# Shaping a nanobody against a pea small heat shock protein

How do you grip a surface where greasy side chains sit right beside charged ones? Covering a leucine is usually favorable, but covering the aspartate next to it strips away water that something must replace. That is our problem on the sHSP domain of the mitochondrial 22 kDa heat shock protein from pea, Pisum sativum.

Here is the target: VLSAASRRGWDARETEDALFLRLDMPGLGKEDVKISVEQNTLTIKGEEGAKESEEKEKSGRRFSSRIDLPEKLYKIDVIKAEMKNGVLKVTVPKMKEEERNNVINVKVD

And here is our starting nanobody: EVQLVESGGGLVQPGRSLTLSCAASGFIARIIYMGWYRQAPGKQRELVAAILSYGTGYADSVKGRFTISRDNAKNSIYLQMNSLRPEDTALYYCAALIISGGGPGTYWGQGTQVTVSS

Predicted starting complex, target first:
């Protein structure tokens, strides 16, 4: 393939309520994907062929993405992910404006 | 390759104002959010402000004093910092979640120093 554009591999869409990520991981199932959030970083890793039919080889295709998510804008504790037919879909809900500004001022001296 | 370039840092007296700018350039399919983080010596990097299509967020320590804004035509954001305090002294980094040819990822600038001192 002359360029990566032959298959985009991913996309994103944002609405008022959420960020939706789609990552194409052809050949991988949900057992091949690890998704974690540590502090404010979403890490997505996928590795084809975790069985060790061969050592060293690079056990197949690898996918890795790191996405920093500002806590004040995204609800990182309720991120959802679904893997189907080699496509990983991740939903990152957003905090609404009223949730961020619902705090009553408390004077501290 | 995507680059974020900050500018506008400097030395100012307490109580004064400063405006930071950040421009994103390179092959960019879409910017999901942009924002400002800061890191003082010996401390962890912390969010200052971020802006999305449908909202903004601020650290509690800067609410009411700092304002983030965006110019979509220039892929740029700005941070208006009013009523600056010595504790605002830090290296300020621009960050963005960008969809590029290599996939979604967070990009960081090199930082611009802000020093608030009398």
């Amino acid at each position: 393939v002359l360029s990566a554009a032959s298959r985009r591999g991913w996309d994103a869409r944002e609405t008022e309520d959420a960020l939706f990520l789609r990552l194409d991981m052809p050949g991988l199932g949900k057992e091949d994907v690890k998704i974690s959030v540590e502090q404010n970083t979403l890490t997505i890793k996928g590795e084809e062929g975790a069985k060790e039919s061969e050592e060293k080889e690079k056990s197949g295709r690898r996918f890795s993405s790191r996405i920093d998510l500002p806590e004040k804008l995204y609800k990182i504790d309720v991120i959802k992910a679904e893997m189907k037919n080699g496509v990983l879909k991740v939903t990152v809900p957003k905090m609404k404006e009223e949730e961020r500004n619902n705090v009553i001022n408390v004077k501290v001296d | 390759e995507v680059q974020l370039v900050e500018s506008g840092g400097g030395l100012v007296q307490p109580g004064r104002s400063l405006t930071l700018s950040c421009a994103a350039s390179g092959f960019i399919a879409r910017i999901i959010y942009m924002g400002w983080y800061r890191q003082a010596p010996g401390k962890q990097r912390e969010l200052v402000a971020a802006i999305l299509s449908y909202g903004t967020g601020y650290a509690d320590s800067v609410k009411g004093r700092f304002t983030i804004s965006r110019d979509n035509a220039k892929n740029s954001i700005y941070l208006q910092m009013n009523s600056l305090r010595p504790e605002d002294t830090a290296l300020y980094y621009c960050a963005a979640l960008i969809i590029s040819g290599g996939g979604p990822g967070t990009y960081w600038g090199q930082g611009t120093q802000v020093t608030v001192s009398s």

Every structure and binding effect here comes from calculation, not experiment. Numbering runs sequentially along each chain, without an antibody scheme.

At the start, the binder's CDR1 and CDR2 loops meet the target around Asp11 to Glu16 and Asp68 to Tyr74, while CDR3 reaches target Trp10, Ile67 and Asp68. Each round changes the binder, building on the best design so far and competing against it.

## Round 1

We change Ala29 to Gln in CDR1 and Leu52 to Trp in CDR2. Ala29 has no steady partner, while Leu52 nestles among target Glu14, Leu73, Tyr74 and Lys94.

Computed binding goes down, and we keep neither change. The nanobody can no longer be placed reliably. An indole may be too bulky for the leucine's space, though we cannot separate the two changes.

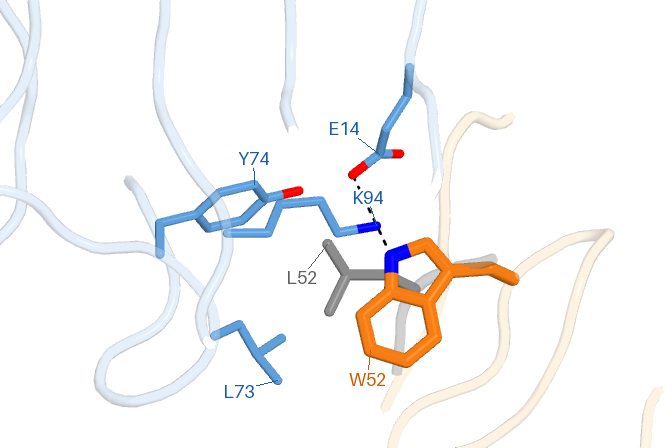
Binder Leu52 to Trp near target Glu14, Leu73, Tyr74 and Lys94, with the old side chain gray, the new one orange and target residues blue. In every panel, a dashed line is a polar contact in that particular model; the description keeps to bonds found in a majority of the models.

## Round 2

Next come Arg30 to Glu, Tyr54 to His and Gly105 to Ser. Arg30 forms a salt bridge with target Asp11 and a hydrogen bond to the target's Ala12 backbone. Tyr54 rests on target Thr15 and Glu16, and Gly105 grazes target Arg66.

Predicted affinity hardly moves, so we set these aside. Glu30 only brushes target Ala12, His54 keeps the tyrosine's partners and adds a backbone hydrogen bond to target Lys94, and Ser105 makes faint contacts. Either the salt bridge is worth little, or gains elsewhere offset it.

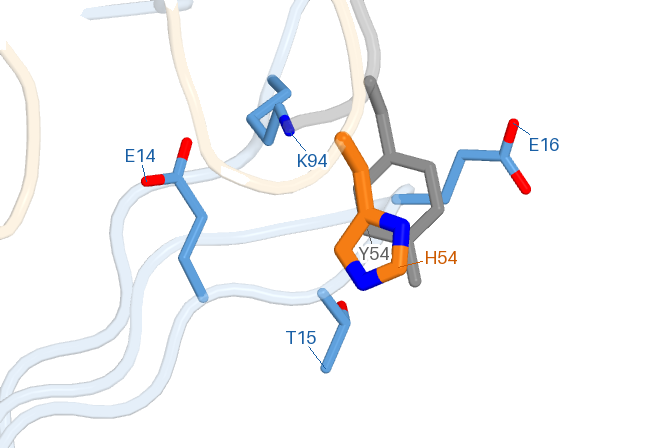
Binder Tyr54 to His, with target Glu14, Thr15, Glu16 and Lys94.

## Round 3

Now take Arg30 to Ala alone, removing the side chain that reaches target Asp11 and Ala12.

The calculation has no real preference, and arginine stays. Ala30 just skims target Leu2, Ser3 and Ala4. This suggests that the salt bridge contributes little, as is common when water competes for both charges.

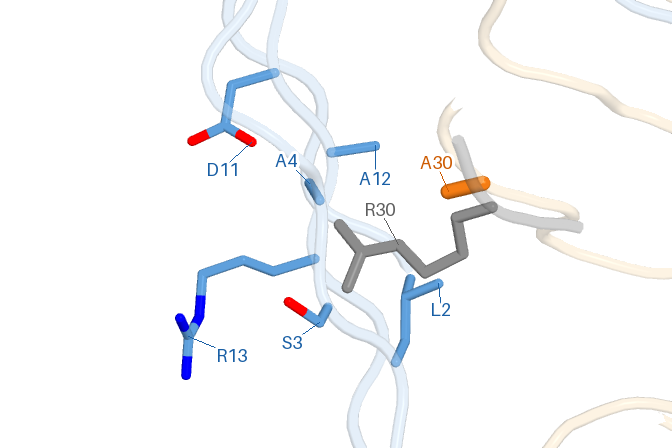
Binder Arg30 to Ala, with target Leu2 through Ala4 and Asp11 through Arg13.

## Round 4

In CDR3, we change Thr106 to Asn. The threonine lies against target Asp68 and hydrogen-bonds to its backbone.

Predicted affinity increases slightly, making this the best design so far. Asn106 keeps both interactions and also reaches target Ile67, although binder Pro104 loses a backbone hydrogen bond to target Ser65. The amide's extra reach may explain the small gain.

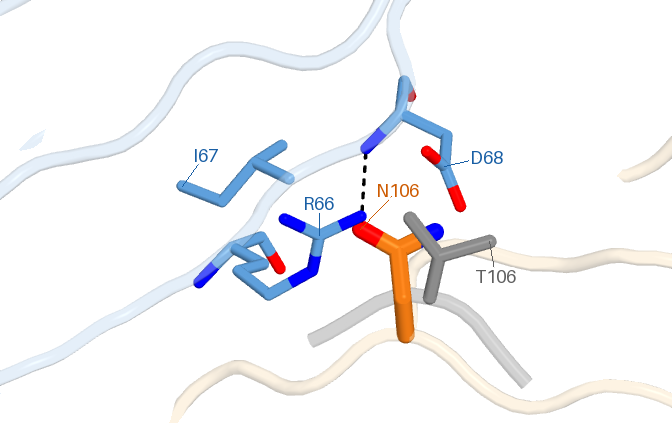
Binder Thr106 to Asn, with target Arg66, Ile67 and Asp68.

## Round 5

What about Arg30 to Lys? In the best design so far, this arginine hydrogen-bonds to the backbone of target Ala12.

Computed binding probably goes down, so we retain arginine. Lys30 scarcely reaches target Glu14, the nanobody shifts, and some packing on target Pro70 and Tyr74 disappears. Since alanine is tolerated in round 3, the missing hydrogen bond is a poor explanation. The shift may matter more, but its cause is unclear.

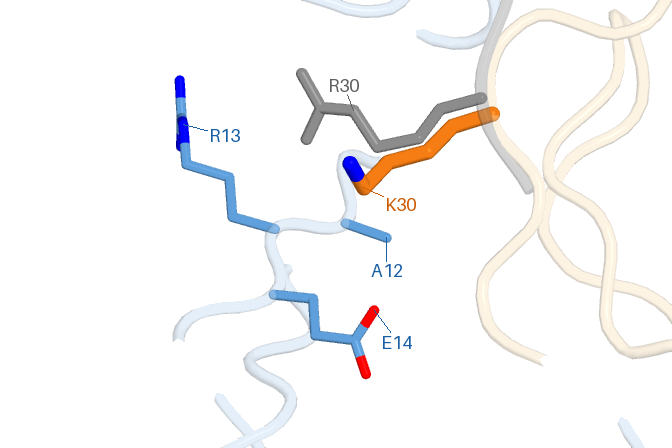
Binder Arg30 to Lys, with target Ala12, Arg13 and Glu14.

## Round 6

We turn to Gly101 to Arg, at a CDR3 position with no consistent target contact.

Computed binding stays about level, and the change is not carried forward. Arg101 makes a backbone hydrogen bond to target Ser3, while binder Arg30 and Asn106 lose contacts with target Ala12 and Ile67, respectively. Gains and losses may cancel.

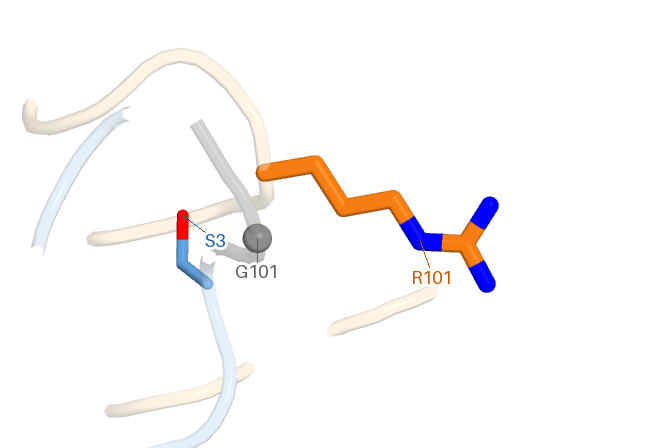
Binder Gly101 to Arg, with target Ser3.

## Round 7

Here we pair Ala50 to Met with Leu52 to Lys. Ala50 sits against target Pro70 and Leu73, and Leu52 against target Leu73, Tyr74 and Lys94.

The pair is strongly disfavored by the calculation, and we drop it. No dependable bound arrangement emerges. Plausibly, methionine crowds a tight space, or lysine brings a charge onto a hydrophobic patch beside another lysine.

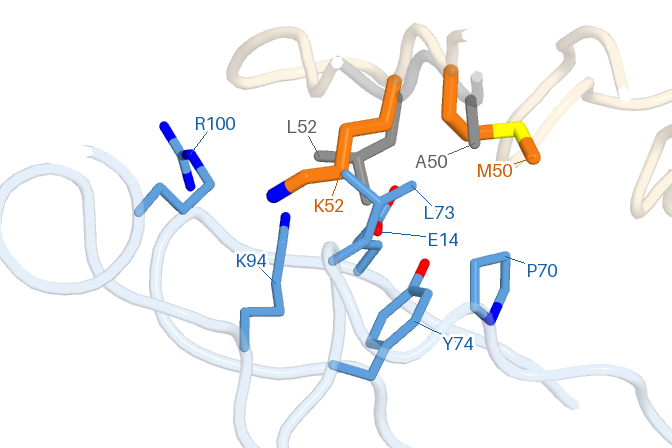
Binder Ala50 to Met and Leu52 to Lys, with target residues including Pro70, Leu73, Tyr74 and Lys94.

## Round 8

This time the change is Asn106 to His. The asparagine touches target Ile67 and Asp68 and hydrogen-bonds to the latter's backbone.

Predicted affinity decreases, so asparagine remains. The complex is too uncertain for us to read its contacts. Threonine and asparagine both fit here, so perhaps the larger, rigid ring cannot make their hydrogen bond without crowding.

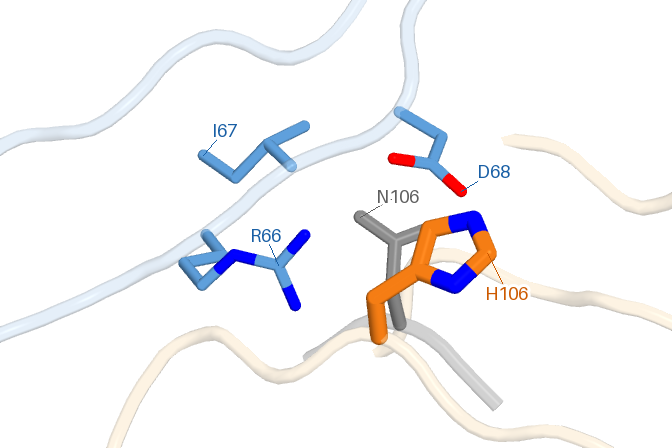
Binder Asn106 to His, with target Arg66, Ile67 and Asp68.

## Round 9

Consider Tyr54 to Arg, Gly57 to Tyr and Asn106 to Thr together. Tyr54 leans on target Thr15 and Glu16, Gly57 grazes target Lys72 and Leu73, and Asn106 meets target Ile67 and Asp68.

Computed binding goes up, and all three enter the best design so far. Arg54 forms a salt bridge with target Glu16. Tyr57 spreads across target Lys72, Leu73 and Arg100, and Thr106 hydrogen-bonds to the target backbone at Arg66 and Asp68. Charge pairing and a ring filling vacant space are both plausible contributors, but neither is isolated.

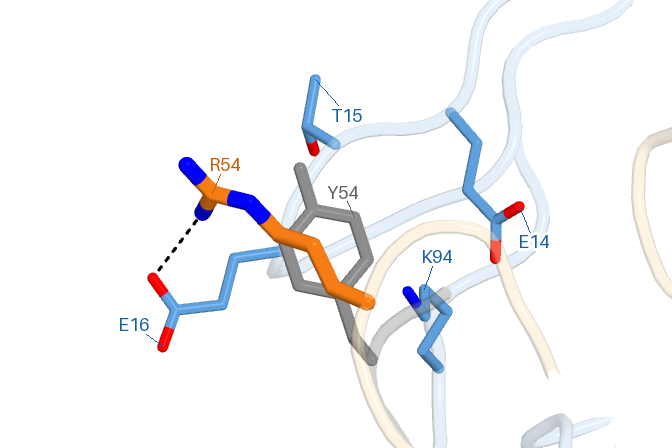
Binder Tyr54 to Arg, with target Glu14, Thr15, Glu16 and Lys94.

## Round 10

Now we make Tyr33 to Val, Gly103 to Val and Gly105 to Trp. Tyr33, in CDR1, covers target Pro70, Leu73 and Tyr74 and hydrogen-bonds to the target's Asp68 backbone. The glycines brush target Trp10 and Arg66, respectively.

This set is predicted to diminish binding, and we discard it. Val103 and Trp105 both gain packing on target Ser64 and Ser65, but Val33 hardly reaches the target. Added CDR3 contact apparently cannot replace the lost ring, though losing flexible glycines could also cost something.

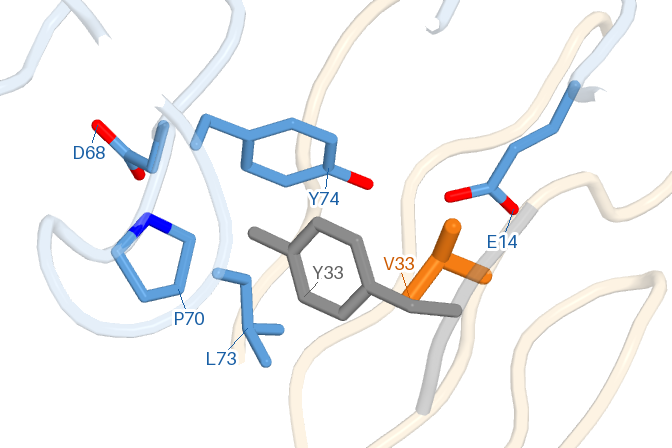
Binder Tyr33 to Val, with target Glu14, Asp68, Pro70, Leu73 and Tyr74.

## Round 11

We combine Gly101 to Arg with Thr106 to Asn. Gly101 now lightly touches target Trp10, while Thr106 rests on target Asp68 and bonds to the backbone there and at Arg66.

Predicted affinity increases sharply, and we keep both. Arg101 only skims target Ala4 and Ala5. Asn106 holds target Asp68 but lacks the bond to Arg66, and binder Leu52 gains packing on target Tyr74. These contacts do not explain so large a gain. Each change does little or nothing alone in earlier rounds, so their effect may depend on each other or on the altered CDR2.

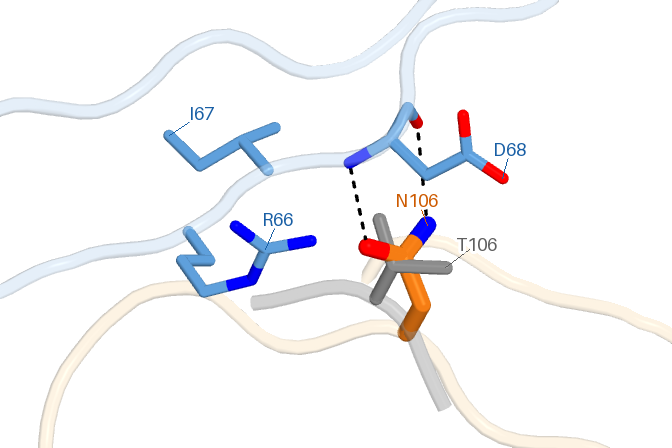
Binder Thr106 to Asn, with target Arg66, Ile67 and Asp68.

## Round 12

Next are Arg54 to Tyr and Asn106 to Thr. Arg54 now lies against target Thr15 and Glu16, with backbone hydrogen bonds to target Glu14 and Lys94. Asn106 engages target Asp68.

Computed binding goes down steeply, so neither stays. Tyr54 covers target Glu14 through Glu16 without those hydrogen bonds, and Thr106 regains its bond to target Arg66. A positive side chain may suit this acidic stretch better, but position 106 could share responsibility.

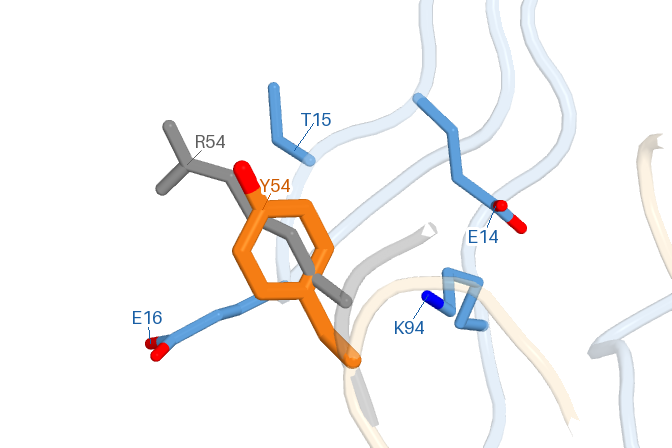
Binder Arg54 to Tyr, with target Glu14, Thr15, Glu16 and Lys94.

## Round 13

We change Tyr57 to Asp, Gly102 to Trp and Pro104 to Arg. Tyr57 covers target Lys72, Leu73 and Arg100, Gly102 grazes target Ala5, and Pro104 sits on target Trp10 and Ile67.

The calculation heavily disfavors this set, and we leave it behind. The nanobody shifts, with Trp102 meeting target Arg7 and Arg104 bonding to the target backbone at Arg8 and Trp10. However, Asp57 misses target Leu73, and Arg104 misses target Ile67. The new polar contacts may be a poor trade for hydrophobic ones.

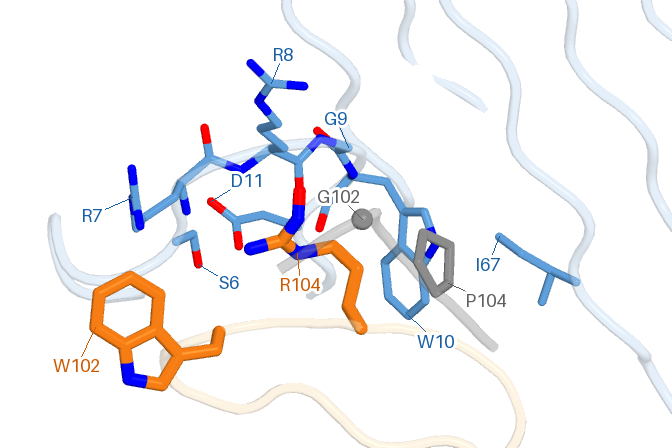
Binder Pro104 to Arg and Gly102 to Trp, with target Ser6 through Asp11 and Ile67.

## Round 14

Take Tyr33 to Trp with Pro104 to Asp. Tyr33 rests on target Pro70, Leu73 and Tyr74, and Pro104 on target Trp10 and Ile67.

The pair is predicted to diminish binding greatly, and we keep neither. Trp33 retains the same partners, while Asp104 hydrogen-bonds to target Trp10 but leaves Ile67. Binder Ser53 also loses hold of target Glu14. The larger ring may disturb CDR2, or a charge may be unwelcome in the proline's nonpolar setting.

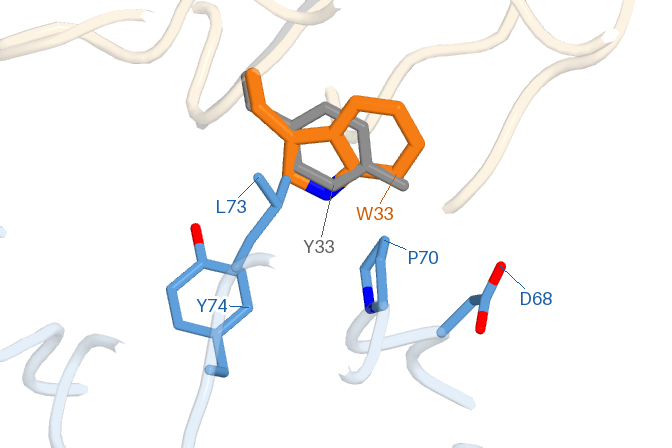
Binder Tyr33 to Trp, with target Asp68, Pro70, Leu73 and Tyr74.

## What this target wants

The overall best design comes from round 11, with predicted binding far above the start. It carries Tyr54 to Arg, Gly57 to Tyr, Gly101 to Arg and Thr106 to Asn, and its interface is modelled with confidence.

Here is its sequence: EVQLVESGGGLVQPGRSLTLSCAASGFIARIIYMGWYRQAPGKQRELVAAILSRGTYYADSVKGRFTISRDNAKNSIYLQMNSLRPEDTALYYCAALIISRGGPGNYWGQGTQVTVSS

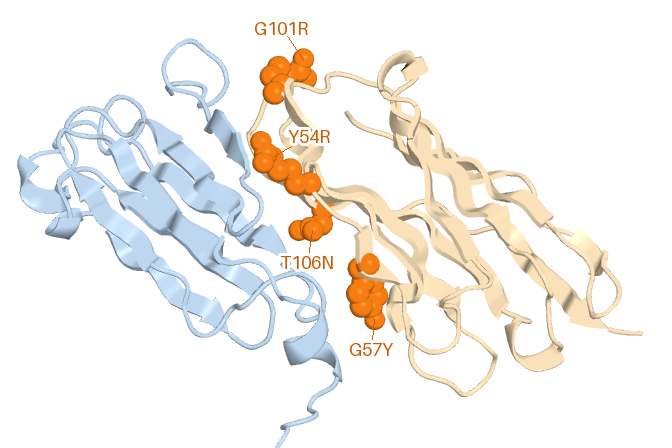
The whole final complex, with the target pale blue, the binder pale orange and side chains that differ from the start as orange spheres.

The predictions favor a snug, largely hydrophobic cover over target Pro70, Leu73 and Tyr74, supplied by binder Tyr33, Leu47, Ala50, Leu52 and Tyr57. They also favor binder Arg54 beside the target's acidic Glu14 and Glu16, and nonpolar binder Pro104 against target Trp10 and Ile67. At binder position 106, they prefer a compact hydrogen-bond donor to the target's Asp68 backbone, with asparagine ahead of threonine and histidine. Binder Arg101 belongs to the favored combination without a clear role, and binder Arg30 seems to add little.

Most of these preferences come from grouped changes, so hold them loosely. With that caution, the calculations advise against extra bulk or charge at binder positions 50 and 52, resizing Tyr33, and replacing Tyr57 or Pro104 with charged side chains.